The target was phage tail assembly protein from Enterobacteriaceae.

Target sequence: MNKENVVTLDKPVVRGEQIIDQVTLMKPTAGTLRGVSLAAVANAEVDALIKVLPRMTAPMLTEQELAALELPDLVALAGKVVGFLSPSSAQ

Starting minibinder: SISAAEVAAAVRVILREAEAEEAVREIRKVIRKILEEIDSVSIQIRHLEVILDLLEGLEYESEEEEEIYEALIEEVEELIEEQEALQ

The predicted pose of the binder on its target:
Amino acid sequence: MNKENVVTLDKPVVRGEQIIDQVTLMKPTAGTLRGVSLAAVANAEVDALIKVLPRMTAPMLTEQELAALELPDLVALAGKVVGFLSPSSAQ
Amino acid sequence: SISAAEVAAAVRVILREAEAEEAVREIRKVIRKILEEIDSVSIQIRHLEVILDLLEGLEYESEEEEEIYEALIEEVEELIEEQEALQ
């Protein structure tokens, strides 16, 4: 298992009685990015991230849950998304 | 370890979403990660230069914002000089 794709949330997402404190980010496909500007995602624009992250997280985070994230958790997720868009041979 | 692309993404989100004082605090966390997680001083310098480039590209909305970010720019510049002296 590649732990580089796991983000531990500083403030867990509470979903009823379920507590989500870790999410795994999955490599995006063209379908993941459908209807979302690739440039906006690459520039880590929050509106774009909120649209793509539900398609990339396991367990899936909803747009509402993503919009409620504290800044450090959003920053961590943004880094992983942009990391997938960069060439894998980039250092 | 944290990549240059991840550093840039983190700083872009911070600068866009946070007011200046919070932004500086969060950027300092990114700096700490660079210094703690990256063994190569030359790679640390490269990552710090990414932060500096993004900070130097800011357009300030107030004199207060300018003072806060210019102080951080000086801090990053001093860190780069300190790391360069270690080589």
């Amino acid at each position: 298992m590649n732990k580089e794709n796991v983000v531990t949330l500083d403030k867990p997402v509470v979903r009823g009685e379920q507590i989500i404190d870790q999410v795994t980010l999955m490599k995006p496909t063209a379908g993941t990015l459908r209807g979302v500007s690739l440039a906006a995602v690459a520039n880590a624009e929050v509106d774009a991230l909120i649209k793509v992250l539900p398609r990339m997280t396991a367990p899936m985070l909803t747009e509402q849950e993503l919009a409620a994230l504290e800044l450090p958790d959003l920053v961590a997720l943004a880094g992983k998304v942009v990391g997938f868009l960069s060439p894998s041979s980039a250092q | 370890s944290i990549s240059a692309a991840e550093v840039a993404a983190a700083v872009r989100v911070i600068l866009r979403e946070a007011e200046a004082e919070e932004a500086v605090r969060e950027i300092r966390k990114v700096i700490r990660k660079i210094l703690e997680e990256i063994d190569s001083v030359s790679i640390q310098i490269r990552h710090l230069e990414v932060i500096l480039d993004l900070l130097e590209g800011l357009e300030y909305e107030s004199e207060e914002e300018e003072e806060i970010y210019e102080a951080l720019i000086e801090e990053v510049e001093e860190l780069i000089e300190e790391q360069e002296a270690l080589q």

All structures and binding effects here were computed rather than measured, and may be mistaken.

## Variant 1

Carrying Glu6→Ser, Ala9→Leu and Ala10→Val, the binder formed a far weaker predicted interaction than the starting design. In its first helix, Glu6 had rested against target Gly79 and Ala9 against target Val82. No reliable pose remained, perhaps because the larger side chains crowded this close approach.

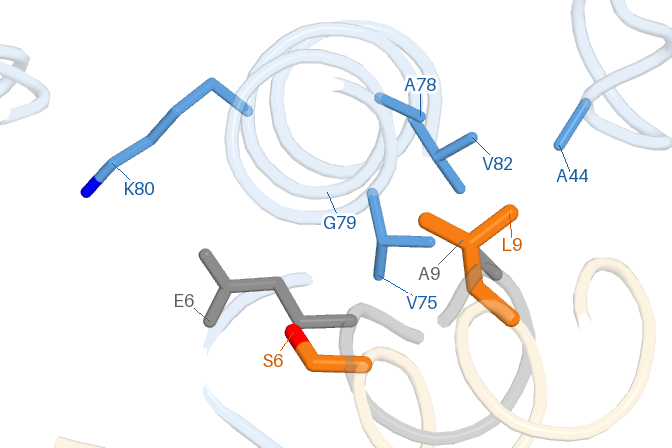
Ala9→Leu and Glu6→Ser with target Gly79 and Val82, showing old side chains in gray, new ones in orange and target residues in blue. Each close-up shows one of several predicted models, with close polar atoms joined by dashes; some don't hold up in repeat predictions, and the text doesn't count them.

## Variant 2

Owing to Glu6→Tyr, Ile14→Met and Lys29→Phe, the modelled complex weakened sharply and had no dependable pose. Binder Ile14 had packed against target Val75, whereas Lys29 had no steady partner, making the two first-helix substitutions the likelier causes.

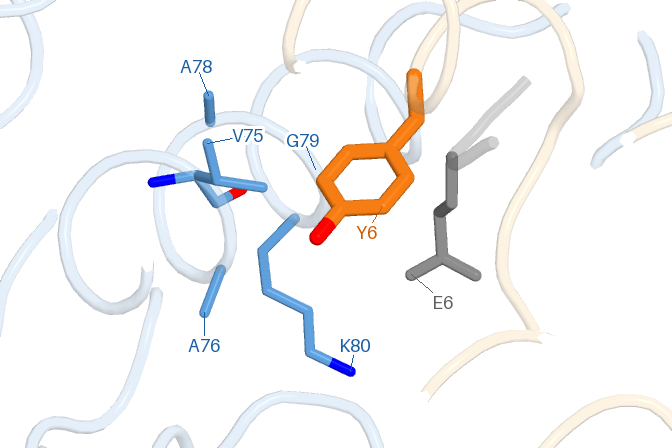
Glu6→Tyr with target Val75, Gly79 and Lys80.

## Variant 3

When Ala4→Arg and Ile27→Thr were put into the binder, predicted affinity rose, and both were kept. Unlike alanine, Arg4 reached target Gln91 and hydrogen-bonded to its backbone, and binder Ile43 also settled against Gln91. Position 27, in the second helix, stayed off the interface, so arginine's reach was the more plausible benefit, though it was never tested alone.

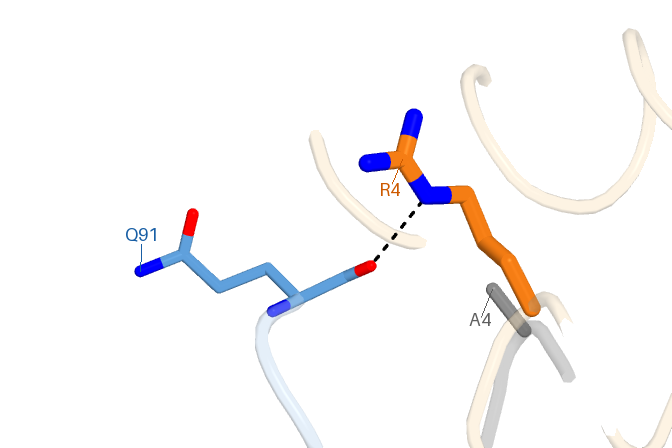
Ala4→Arg with target Gln91.

## Variant 4

Carrying Arg16→Lys, Glu17→His and Ala18→Leu, the binder was predicted to bind far more weakly than the best design so far. Its Arg16 had hydrogen-bonded to the backbone of target Asn43, and its Glu17 had leaned on target Val46. The variant could not be placed confidently, suggesting that the end of the first helix helped anchor it.

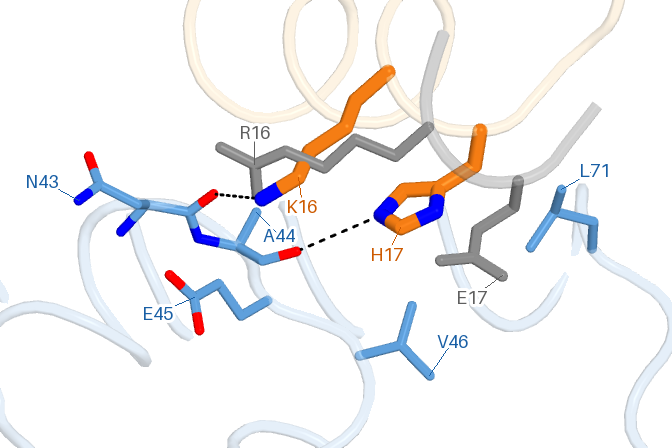
Arg16→Lys and Glu17→His with target Asn43, Val46 and Leu71.

## Variant 5

Owing to Ser3→Asn, Ala10→Met and Glu26→Gln, the modelled complex strengthened, and all three were carried forward. Where Ala10 had grazed target Val75, the longer, flexible Met10 packed against Val75 and Gly79. Gln26 settled onto target Pro72, while Asn3 only brushed target Gly83 and Ser86. The added packing probably outweighed the lost contact between binder Glu22 and target Leu71.

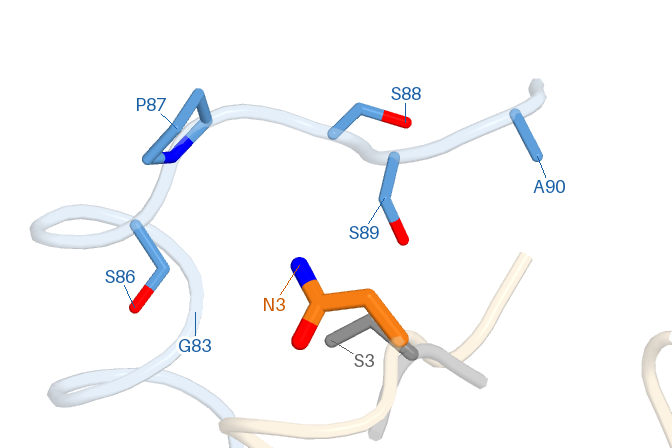
Ser3→Asn with target Gly83, Ser86 and Ala90.

## Variant 6

With Ile14→Val, Glu17→Asp and Gln26→Glu in the binder, predicted affinity fell steeply. Val14 scarcely reached target Val75 and Glu26 loosened from target Pro72, although Asp17 still met target Val46. Binder Arg16 also lost its hydrogen bond to target Ala44. Shorter side chains and added charge may both have suited this nonpolar surface poorly.

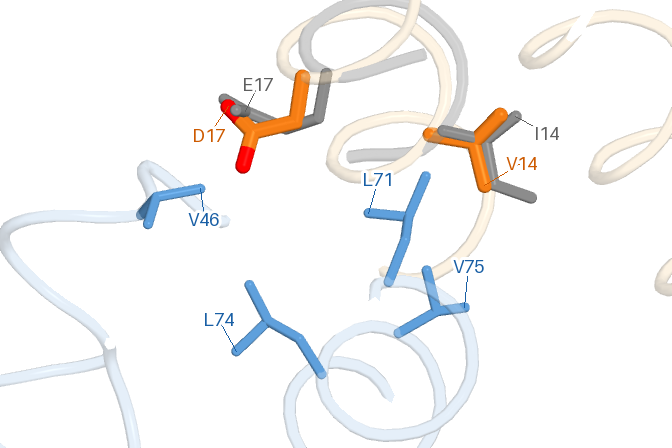
Glu17→Asp and Ile14→Val with target Val46 and Val75.

## Variant 7

Carrying Asn3→Asp and Met10→Ser, the binder had a much weaker computed interaction than the best design so far. Position 3 remained peripheral, but small, polar Ser10 only skimmed target Val75 and Gly79. Losing methionine's hydrophobic packing was the likelier cause, and a new contact from binder Glu6 to target Lys80 did not compensate.

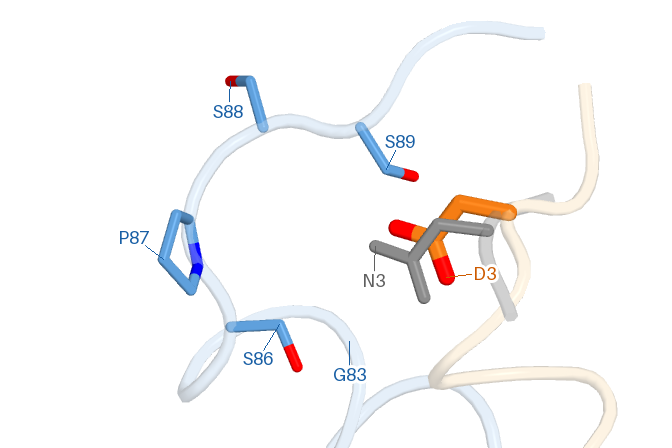
Asn3→Asp with target Gly83, Ser86 and Ser89.

## Variant 8

Owing to Glu6→Ser, Ala9→Phe and Ile14→Leu, the predicted complex weakened greatly, leaving no trustworthy pose. Phenylalanine may have been too bulky for alanine's place against target Val82, and leucine's different branching may have fitted target Val75 less well.

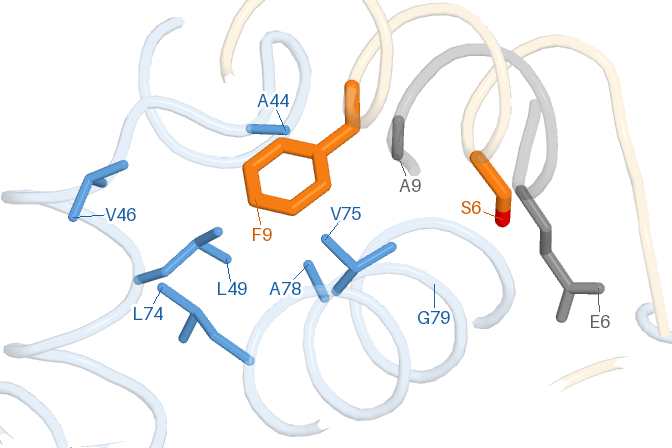
Ala9→Phe and Glu6→Ser with target Ala44, Ala78 and Gly79.

## Variant 9

When Glu6→Thr, Val13→Phe and Ile43→Val were introduced, predicted affinity dropped sharply. The binder shifted: residue 13 left target Leu74 and Val75 for Val46, residue 6 moved from target Gly79 to Val75, and Ala9 came off target Val82. Position 43 lost only a faint contact. The aromatic ring probably could not fit where valine had sat.

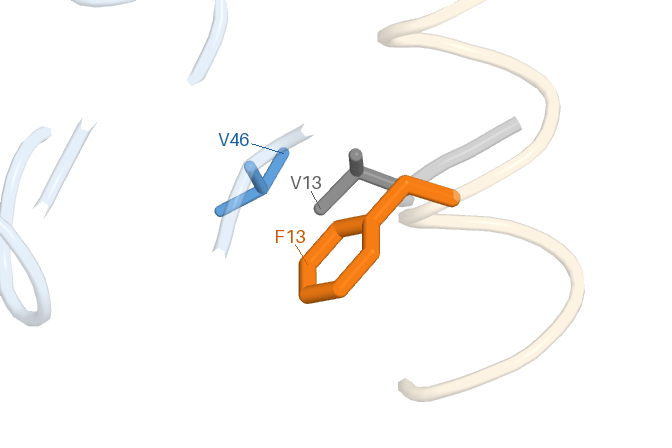
Val13→Phe with target Val46, the old binder superimposed on the new pose.

## Variant 10

Carrying Arg4→Thr, Ala9→Met and Ala18→Met, the binder was expected to bind far less tightly than the best design so far. Thr4 had no steady partner, but Met9 added contacts with target Asn43 and Ala44, and Met18 packed against target Leu71 and Pro72. Meanwhile, binder Val13 lost target Leu74 and Glu17 lost target Val46, suggesting that bulk on either side disturbed the central packing.

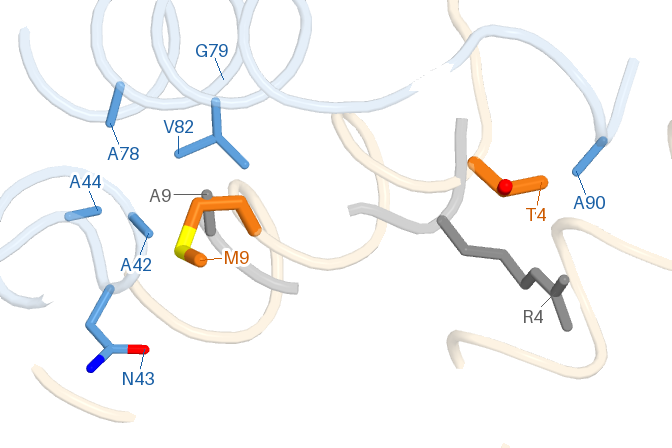
Ala9→Met and Arg4→Thr with target Asn43, Ala44, Val82 and Ala90.

## Variant 11

Owing to Ile14→Asn, Ala18→Ser and Arg46→Ile, the modelled complex became far weaker and its pose uncertain. Of these binder residues, only Ile14 had made firm contact, so placing a polar amide against target Val75 was the likeliest problem.

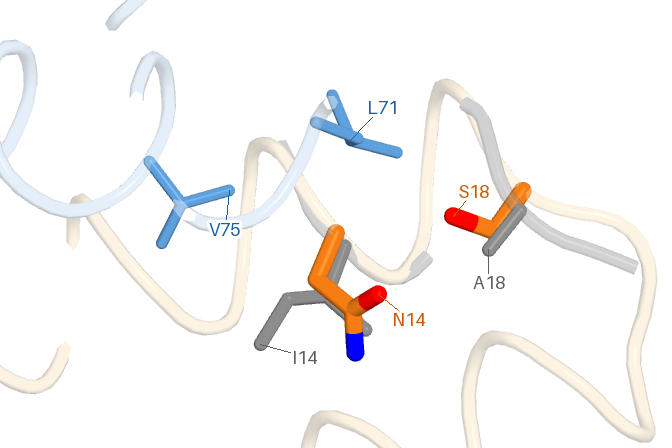
Ile14→Asn and Ala18→Ser with target Leu71 and Val75.

## Variant 12

When Arg16→Gln, Gly57→Pro and Glu74→Arg were put into the binder, predicted affinity rose, and all three were kept. Arg16 had hydrogen-bonded to target Asn43 and Ala44; Gln16 instead bonded to the backbone of Ala44 and Val46 and packed against Val46. Binder Arg12, Val13 and Glu17 gained contacts with target Asn43, Val46 and Leu71, respectively. The shorter amide may have seated the helix better, though Pro57 and Arg74, both off the interface, could have helped indirectly.

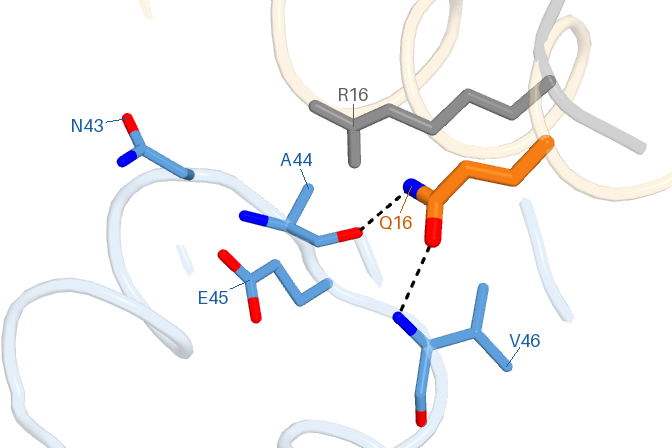
Arg16→Gln with target Asn43, Ala44, Glu45 and Val46.

## Variant 13

Carrying Met10→Ile, Val13→Ile and Gln16→Val, the binder formed a far weaker predicted interaction than the best design so far, with no convincing pose. Valine's side chain could not replace glutamine's hydrogen bonds, and the isoleucines may have fitted poorly around target Val75.

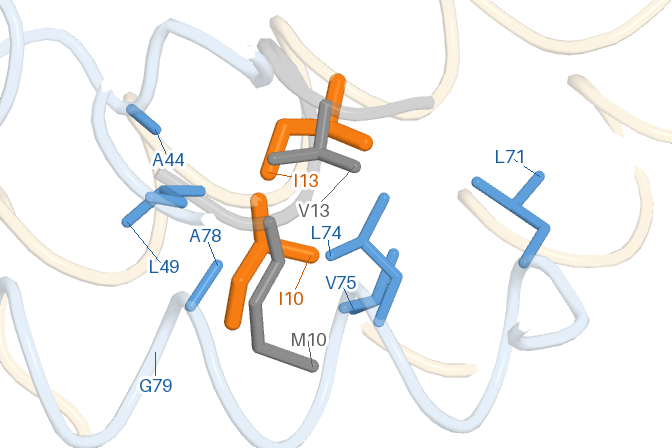
Val13→Ile and Met10→Ile with target Leu74, Val75 and Ala78.

## Variant 14

Owing to Lys29→Arg and His47→Lys, the computed complex weakened greatly. Lys29 had only grazed target Pro72, whereas Arg29 packed against it and formed salt bridges with target Asp10 and Glu70. Binder position 47 stayed off the interface. These contacts did not explain the loss.

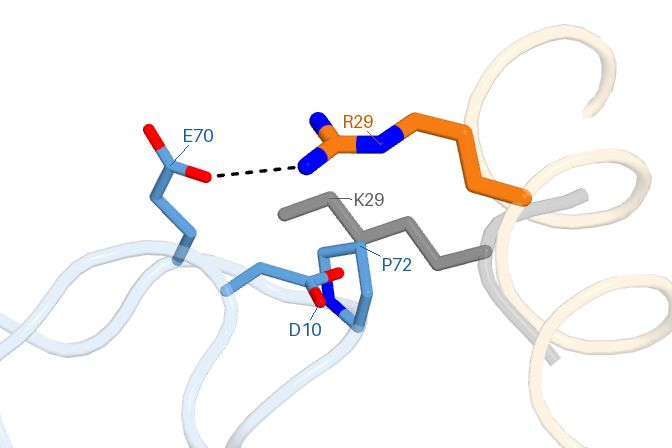
Lys29→Arg with target Asp10, Glu70 and Pro72, the old binder superimposed on the new pose.

## Variant 15

With Arg4→Gln, Arg12→Glu and Ala18→Met in the binder, predicted affinity fell steeply. Residue 12 loosened from target Asn43, and target Val46 lost both its packing with Val13 and its hydrogen bond with Gln16. Position 4 stayed peripheral. The losses apparently outweighed several gains, including Met18 against target Leu71 and Pro72 and a salt bridge from binder Glu6 to target Lys80.

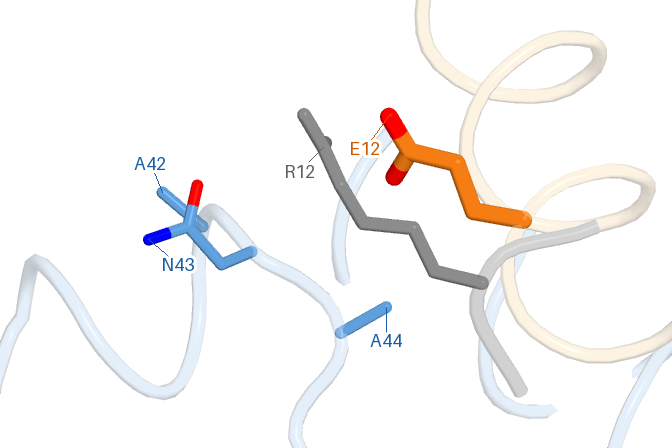
Arg12→Glu with target Ala42, Asn43 and Ala44.

## Variant 16

Carrying Ala5→Lys, Glu6→Asp and Ile14→Leu, the binder had a far weaker modelled interaction than the best design so far and could not be reliably positioned. Aspartate may have been too short to lie across target Gly79 and Gly83, although lysine near target Val82 or leucine against target Val75 could equally have been responsible.

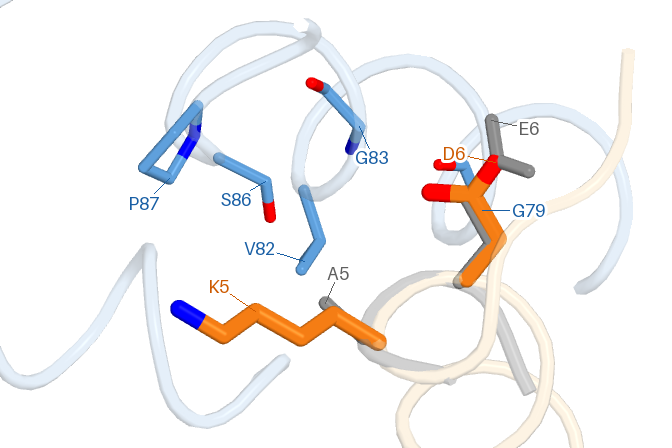
Glu6→Asp and Ala5→Lys with target Gly79, Val82, Gly83 and Ser86.

## Variant 17

When Leu35→Tyr, Ser40→Asp and Ile43→Arg were introduced, predicted affinity held about level, and the substitutions were not kept. Arg43 packed against target Gln91, which isoleucine had only brushed, and binder Asn3 gained a hydrogen bond to target Ser86. Tyr35 and Asp40 had no steady partners. These extra contacts at the rim seemed to add little.

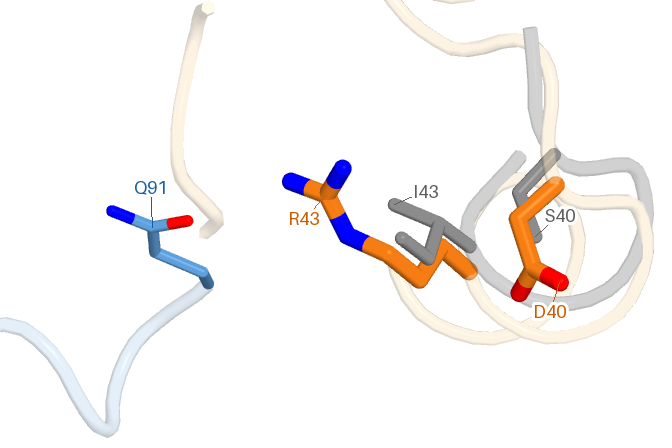
Ile43→Arg and Ser40→Asp with target Gln91.

## Final design

Variant 12 was the best overall, with far stronger predicted binding than the starting design and a confidently modelled interface. It carried Ser3→Asn, Ala4→Arg, Ala10→Met, Arg16→Gln, Glu26→Gln, Ile27→Thr, Gly57→Pro and Glu74→Arg.

Final sequence: SINRAEVAAMVRVILQEAEAEEAVRQTRKVIRKILEEIDSVSIQIRHLEVILDLLEPLEYESEEEEEIYEALIREVEELIEEQEALQ

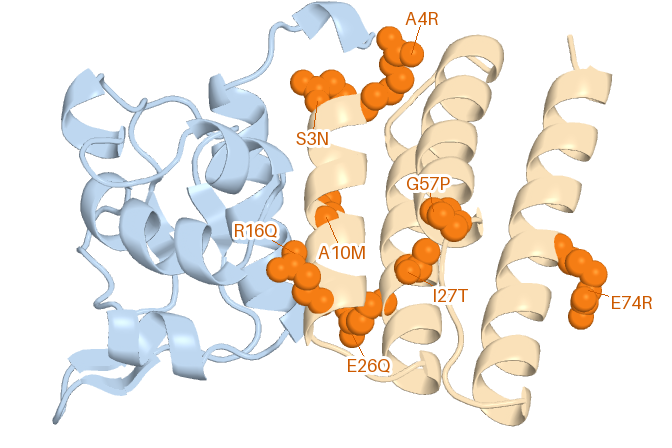
The final complex, with the target in pale blue, the binder in pale orange and side chains that differ from the start as orange spheres.

## What the predictions favored

The predictions favored a first helix fitted closely to the target's largely nonpolar surface from Leu71 to Gly83. On the binder, this meant a small Ala9 against target Val82 and hydrophobic Met10, Val13 and Ile14 around target Val75. Neutral amides suited position 16, for bonding to the backbone of target Ala44 and Val46, and second-helix position 26, against target Leu71 and Pro72. The long side chains of binder Glu6, Arg12 and Glu17 supplied the flanking packing.

Because substitutions came in groups, each preference remained an inference. The predictions disfavored variants that enlarged binder positions 9 or 13, put serine or a β-branched residue at 10, or replaced Glu6, Ile14, Glu17 or Ala18. New salt bridges at the edges did not make up for weaker packing at the center.